Substitutions in a helical minibinder against ribosome-binding factor A

The starting design is a 72-residue minibinder that lays two helices along a helix of ribosome-binding factor A from Candidatus Portiera aleyrodidarum, with its ends reaching the target's strands. All structures, and all gains, losses and unchanged outcomes, are computed rather than measured.

Target sequence: MKYRIRKISELIKKDLAYLIQYKLKDPRIKKIIIIQSVIVSKDIKYAEIYWTIMNENKKNNIYAKILKLASGYLRSKLYRNIKIHQIPKLRFHYDVSINRSYKLNKLINKIIGENI

Starting binder sequence: NERIRRTIETLGESVDVLIEIIEGLIEIYDELKRRGGPEDRETIKTLRETIIALHAIAQGKEDRAEELKAQQ

Structure prediction before any mutation:
């Protein structure tokens, strides 16, 4: 079960990143959407998709709406691309945690690297 | 599940505030190091220690948020 859930999560993350970048044809999408993590429930009913926008720290309601409206389309494409019995329903969550981590590292490295 | 997601959001908002505070303190620290005299040496040391402590708090909150995401 644990290995299967992790494998499904990895497949969804990889394929979803491709689908959003190259197959989701919405002219309002001008920036790169990054899929940070995919958490699939143990019963495989839901996938929690944590995403951000490259080089942006603010929530973008347009992108959030586009992803929400596209969730059915994206799920159907996953069905075709990932040959597994069940594809979970997709729930998207805007998450800037990787940007925060980079910023925290940069700030502290500056300070720790200095001689007192 | 909803409670966990709200907690993750609150932790992230706290990290955002801490980052702003740390950035402001670093600006003051840099200015004092550049133009301060011997009388500012203790203040500079204290400011550096404060920045490091606040960063540790922010990092802890960020780590906790990642743990909660993995538990979903």
């Amino acid at each position: 079960m644990k290995y299967r859930i992790r494998k499904i999560s990895e497949l969804i993350k990889k394929d979803l990143a491709y689908l959003i970048q190259y197959k989701l044809k919405d002219p309002r999408i001008k920036k790169i959407i990054i899929i940070q993590s995919v958490i699939v429930s143990k019963d495989i009913k839901y996938a929690e998709i944590y995403w951000t926008i490259m080089n942006e720290n603010k929530k973008n309601n347009i992108y959030a709406k586009i992803l929400k409206l596209a969730s059915g389309y994206l799920r159907s494409k996953l069905y075709r691309n990932i040959k597994i019995h069940q594809i979970p329903k997709l729930r998207f969550h805007y998450d800037v945690s990787i940007n925060r981590s980079y910023k925290l590292n940069k700030l502290i490295n500056k300070i720790i690297g200095e001689n007192i | 599940n909803e409670r966990i997601r709200r907690t993750i959001e609150t932790l992230g908002e706290s990290v955002d505030v801490l980052i702003e505070i740390i950035e402001g303190l670093i600006e003051i620290y840099d200015e004092l190091k550049r133009r301060g005299g011997p009388e500012d040496r203790e203040t500079i040391k204290t400011l550096r220690e404060t920045i490091i402590a606040l960063h540790a708090i922010a990092q802890g909150k960020e780590d906790r948020a990642e743990e909660l995401k993995a538990q979903q």

From the binder's first helix, Val15, Ile19 and Ile26 follow the target from Arg100 through Leu104 and Leu107 to Ile111. From its second, Ile51, Ile52, His55 and Ala58 cover target Leu104, Ile108 and Ile111. Salt bridges border this nonpolar strip. Every substitution is made in the binder, and each design is compared with the baseline, the best design up to that point.

E23R with E62P is predicted to impair binding. Binder Glu23 pairs with target Lys103 and touches Leu107, while binder Glu62 rests on target Ser97 and Arg100. The new design cannot be placed reliably. Arginine may repel the lysine and proline may disrupt the second helix, but their effects cannot be separated.

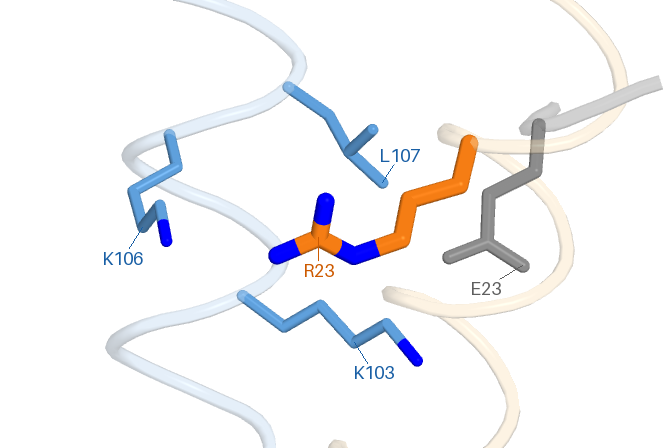
E23R is overlaid on the earlier design's pose, with the old side chain gray, the new one orange and target Lys103, Lys106 and Leu107 blue. In every panel, a dashed line is a polar contact in that particular model; a bond that most other predictions lack is treated as absent in the text.

I19D, in the first helix, is predicted to impair binding. Isoleucine lies against target Arg100, Lys103 and Leu104, and aspartate yields no dependable bound arrangement. Despite the positive neighbors, the site probably needs a nonpolar group against the leucine and the carbon stems of the basic residues.

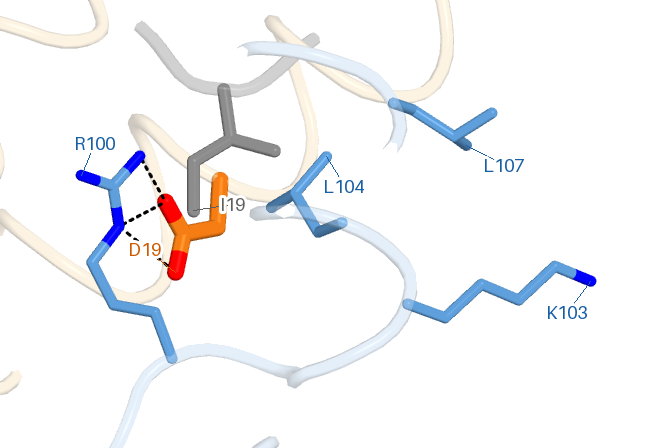
I19D is shown with target Arg100, Lys103, Leu104 and Leu107.

I22M is predicted to improve binding and enters the baseline. Isoleucine at this first-helix position only grazes target Leu107, whereas the longer, flexible methionine settles against it. The closer fit may explain the gain, which comes even as binder Arg48 loses a hydrogen bond to the backbone of target Glu114.

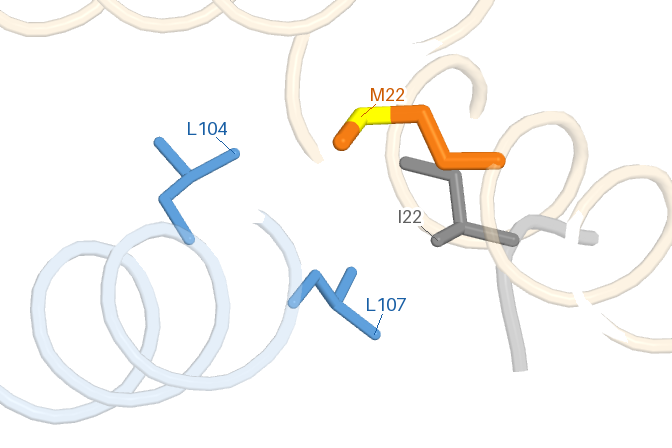
I22M is shown with target Leu104 and Leu107.

Together, E49R and E62L in the second helix are predicted to improve binding, and both are carried forward. Position 49 makes no lasting target contact with either side chain. Binder Glu62 touches target Arg100, while Leu62 also reaches target Ser101 and Leu104, and binder Met22 now meets that leucine too. A broader nonpolar patch is a plausible cause, although neither substitution is tested alone.

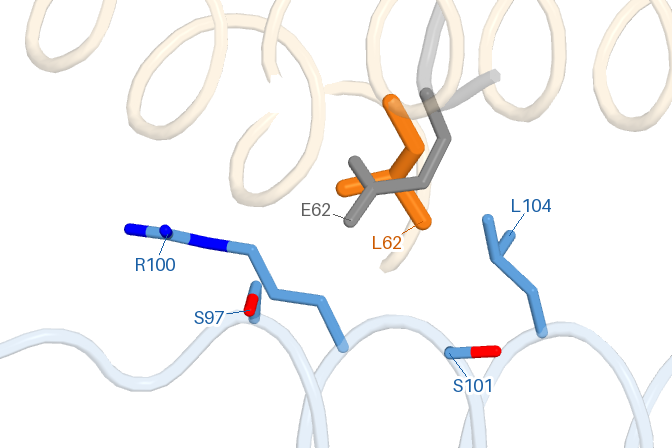
E62L is shown with target Ser97, Arg100, Ser101 and Leu104.

G12Y is predicted to impair binding severely. Binder Gly12, in the first helix, hydrogen-bonds through its backbone to target Arg100. Tyrosine instead lies against target Ser97 and Arg100 and hydrogen-bonds to Asp95. Binder Gln72 gains contact with target Ile39, but binder Lys69 loses its hydrogen bond to target Ser97. The ring may prevent a close backbone approach that is worth more than the added contacts.

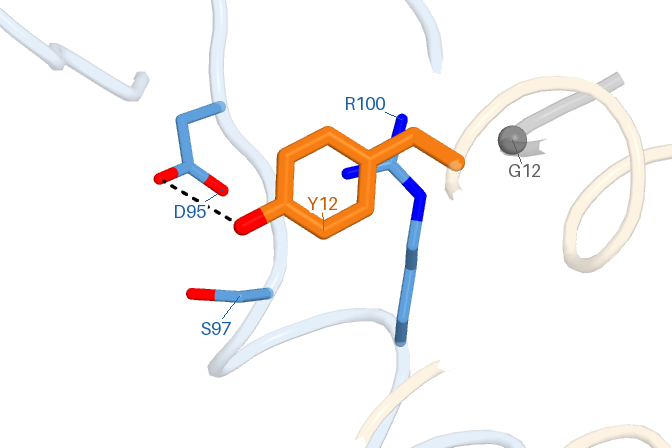
G12Y is shown with target Asp95, Ser97 and Arg100.

For I19R, the prediction is greatly impaired binding. Isoleucine's packing against target Arg100, Lys103 and Leu104 gives way to an uncertain placement of the binder. Since both charges fare poorly here, lost nonpolar packing is the likely common cause, perhaps compounded for arginine by its positive neighbors.

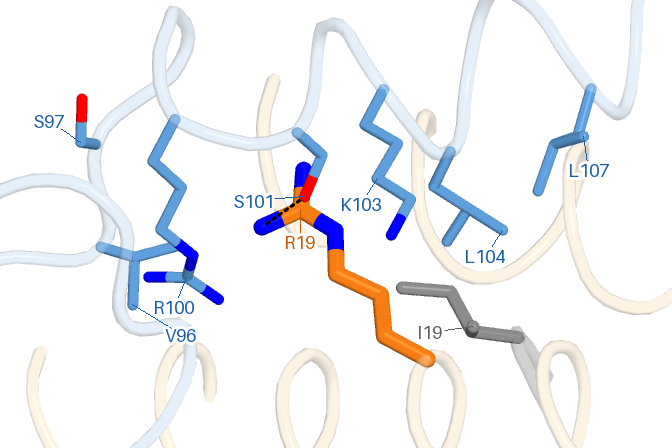
I19R is shown with target residues including Arg100, Lys103, Leu104 and Leu107.

Combining V15L and E66D is predicted to impair binding. Position 15 stays against target Arg100, while position 66, in the second helix, moves from beside the like-charged target Asp95 to a glancing contact with Ser97. Binder Leu62 shifts off target Arg100 and Leu104 onto Ser97. That shift may be the cost, but it cannot be assigned to either substitution.

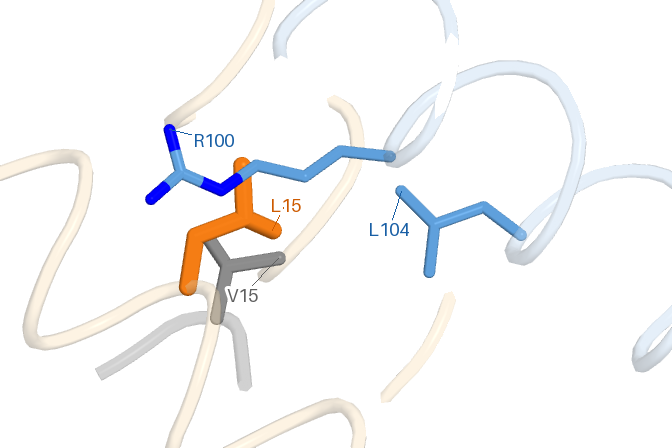
V15L is shown with target Arg100 and Leu104.

V15Q alone is also predicted to impair binding. Glutamine preserves valine's contact with target Arg100, yet binder Leu62 again leaves target Arg100 and Leu104. The recurrence suggests that longer side chains at position 15 disturb the packing of the neighboring helix.

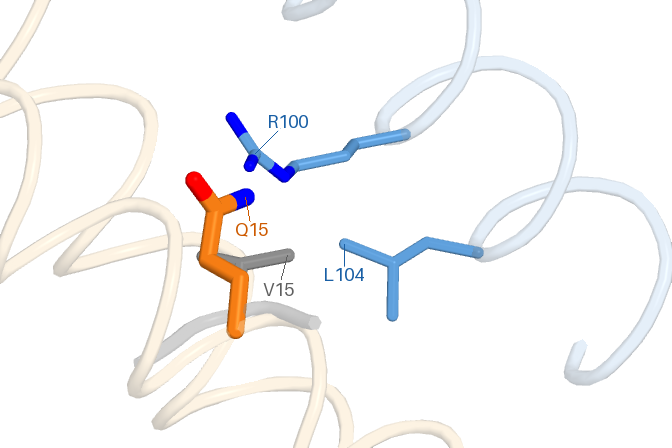
V15Q is shown with target Arg100 and Leu104.

With A58W, binding is predicted to be strongly impaired. The alanine methyl group sits against target Leu104, and the tryptophan design has no well-defined position on the target. There is probably too little room for so large a ring.

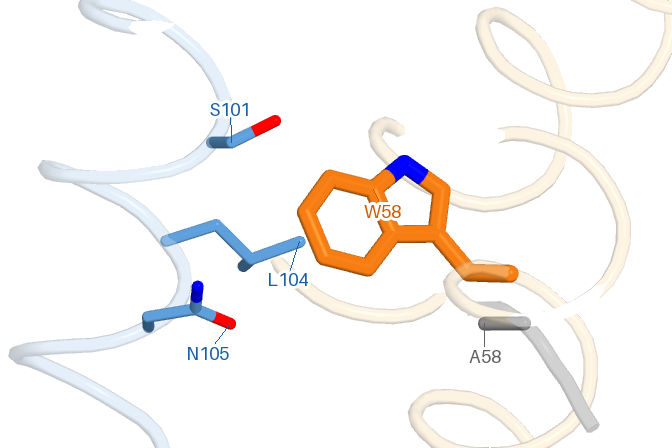
A58W is shown with target Ser101, Leu104 and Asn105.

The pair H55L and Q72R is predicted to impair binding. Position 55 keeps target Ile108 but trades Leu104 for Leu107. At the binder's end, glutamine's hydrogen bond to target Tyr50 is replaced by an arginine that merely brushes target Ile39, Val40 and Tyr50. Binder Met22, Glu23 and Ile52 also lose contact with target Leu104, Leu107 and Ile108, respectively. Either substitution could be responsible for the apparently looser fit.

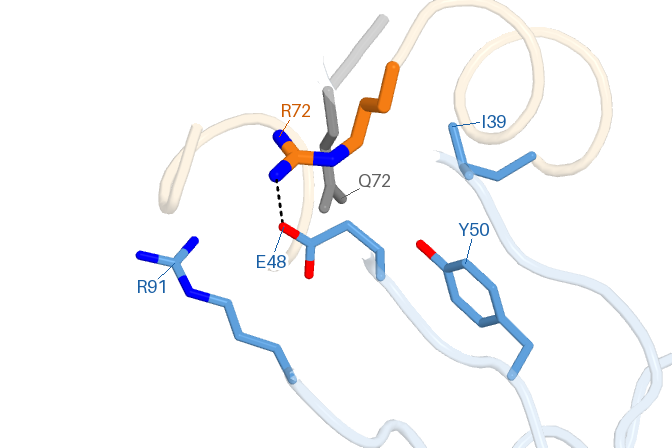
Q72R is shown with target Ile39, Glu48, Tyr50 and Arg91.

E66L is predicted to impair binding. It removes a negative charge near target Asp95, but leucine hardly reaches target Ser97. Binder Arg5 and Met22 lose their packing against target His93 and Leu104, respectively, and binder Gln72 loses its hydrogen bond to target Tyr50. These scattered losses may outweigh any relief of repulsion.

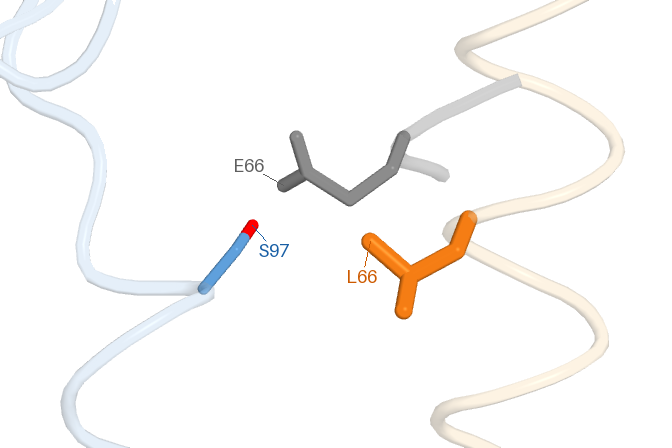
E66L is shown with target Ser97.

D30N leaves predicted binding about the same and is not retained. In the first helix, Asp30 forms a salt bridge with target Lys110 but lies near target Glu114, whereas asparagine holds no persistent contact. Removing attraction and repulsion together may roughly balance. Binder Ile26 and Ile52 also lose contact with target Lys110 and Ile108, respectively, at no evident net cost.

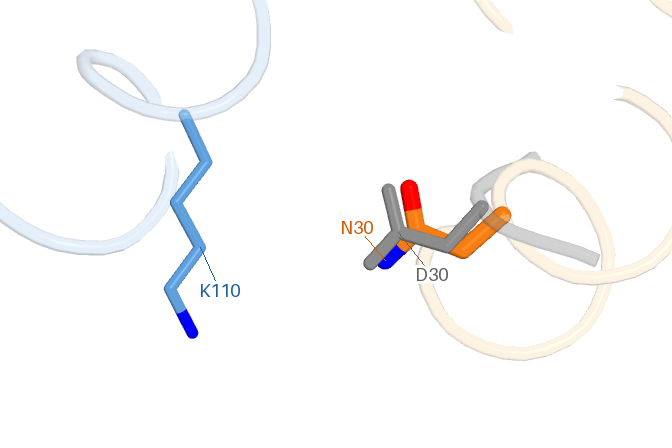
D30N is shown with target Lys110.

D16V is predicted to impair binding sharply. Aspartate at this first-helix position forms a salt bridge with target Arg100, which valine can only lean against. Binder Leu62 gains contact with target Ser97, and binder Ile26 leaves target Lys110. The likeliest explanation is that nonpolar contact cannot replace this charge pair.

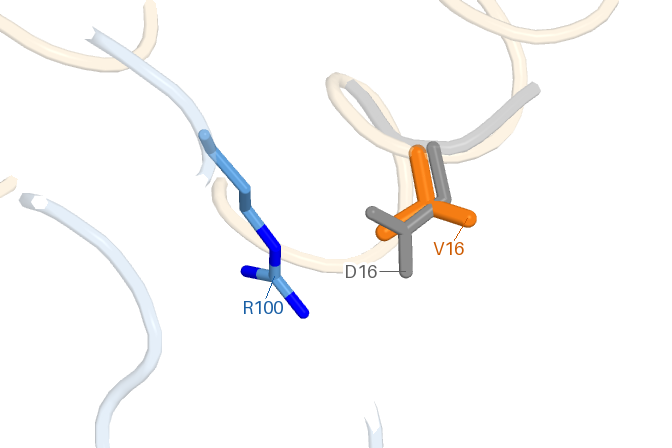
D16V is shown with target Arg100.

The reversion M22I has little effect on predicted binding, so the baseline keeps methionine. Methionine touches target Leu104 and Leu107. Isoleucine holds only the latter, while binder His55 gains a hydrogen bond to the backbone of target Leu104. Isoleucine now packs where it earlier only grazed, suggesting that methionine's advantage depends on the surrounding sequence.

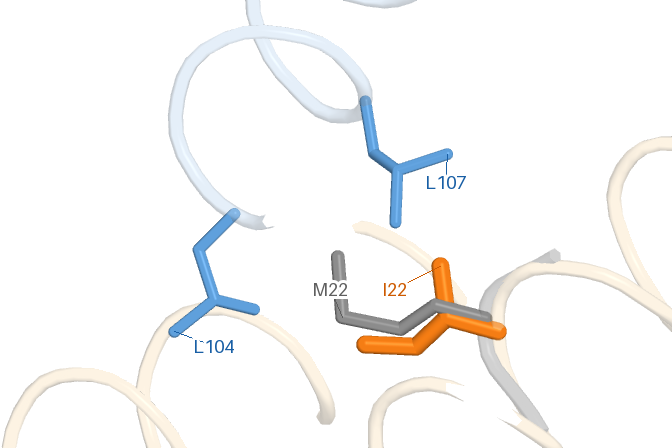
M22I is shown with target Leu104 and Leu107.

After E13Q, predicted binding is essentially unchanged, and the baseline stands. Both side chains at this first-helix position only skim target Arg100, so the charge appears to contribute little.

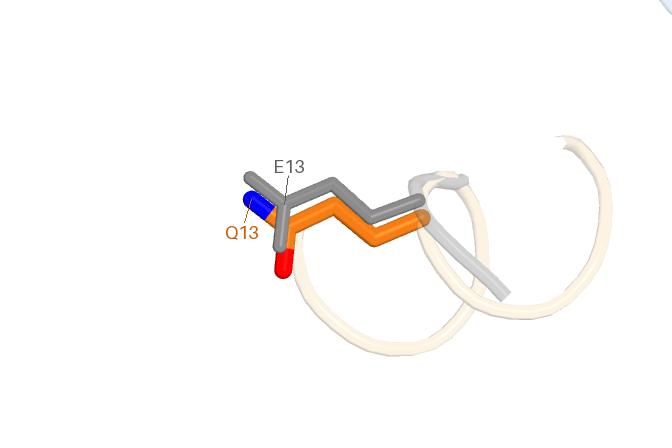
E13Q is shown with no target residue close enough to draw.

R5Q is predicted to improve binding and is adopted. In the baseline, binder Arg5, early in the first helix, rests on target His93. Glutamine keeps that contact and adds both packing and a hydrogen bond with target Tyr50. Its shorter, neutral side chain seems better suited to these aromatic residues on the target's strands.

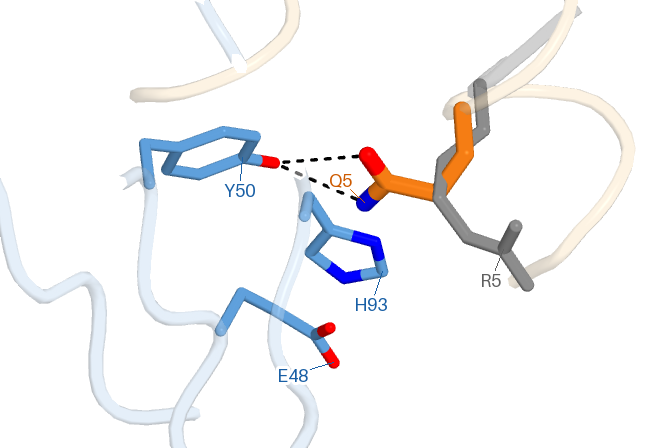
R5Q is shown with target Glu48, Tyr50 and His93.

The best design overall carries R5Q, I22M, E49R and E62L. It is predicted to bind far better than the starting design, and its interface is modelled with confidence.

Final binder sequence: NERIQRTIETLGESVDVLIEIMEGLIEIYDELKRRGGPEDRETIKTLRRTIIALHAIAQGKLDRAEELKAQQ

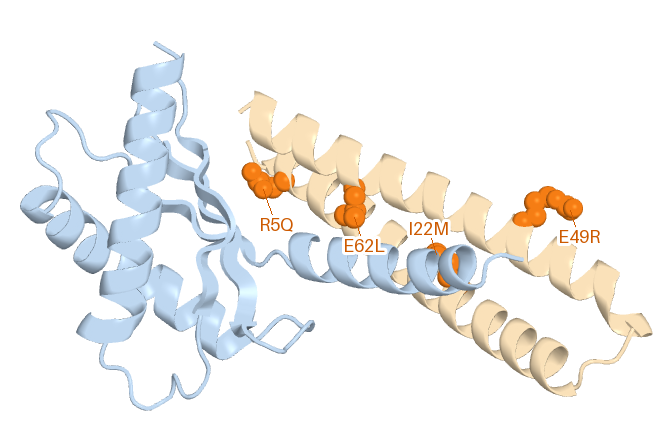
The final complex is shown with the target pale blue, the binder pale orange and side chains that differ from the start as orange spheres.

For this target, the predictions favor nonpolar coverage of Leu104, Leu107, Ile108 and Ile111. The binder supplies it through Ile19, methionine or isoleucine at 22, and Leu62, whose benefit is seen only alongside Arg49. Binder Ile26, Ile51 and Ile52 extend this surface but are not varied. Close to the target helix, the predictions prefer compact binder residues, namely Gly12, Val15 and Ala58.

The favored polar contacts join binder Asp16 to target Arg100 and binder Gln5 to target Tyr50. Binder Glu66 is best retained, as are His55 and Gln72 on the evidence of their joint replacement, while charge at 13 or 30 appears dispensable. The predictions argue against charge at binder position 19, bulky rings at 12 or 58, longer side chains at 15, and trading the salt bridge at 16 for nonpolar contact.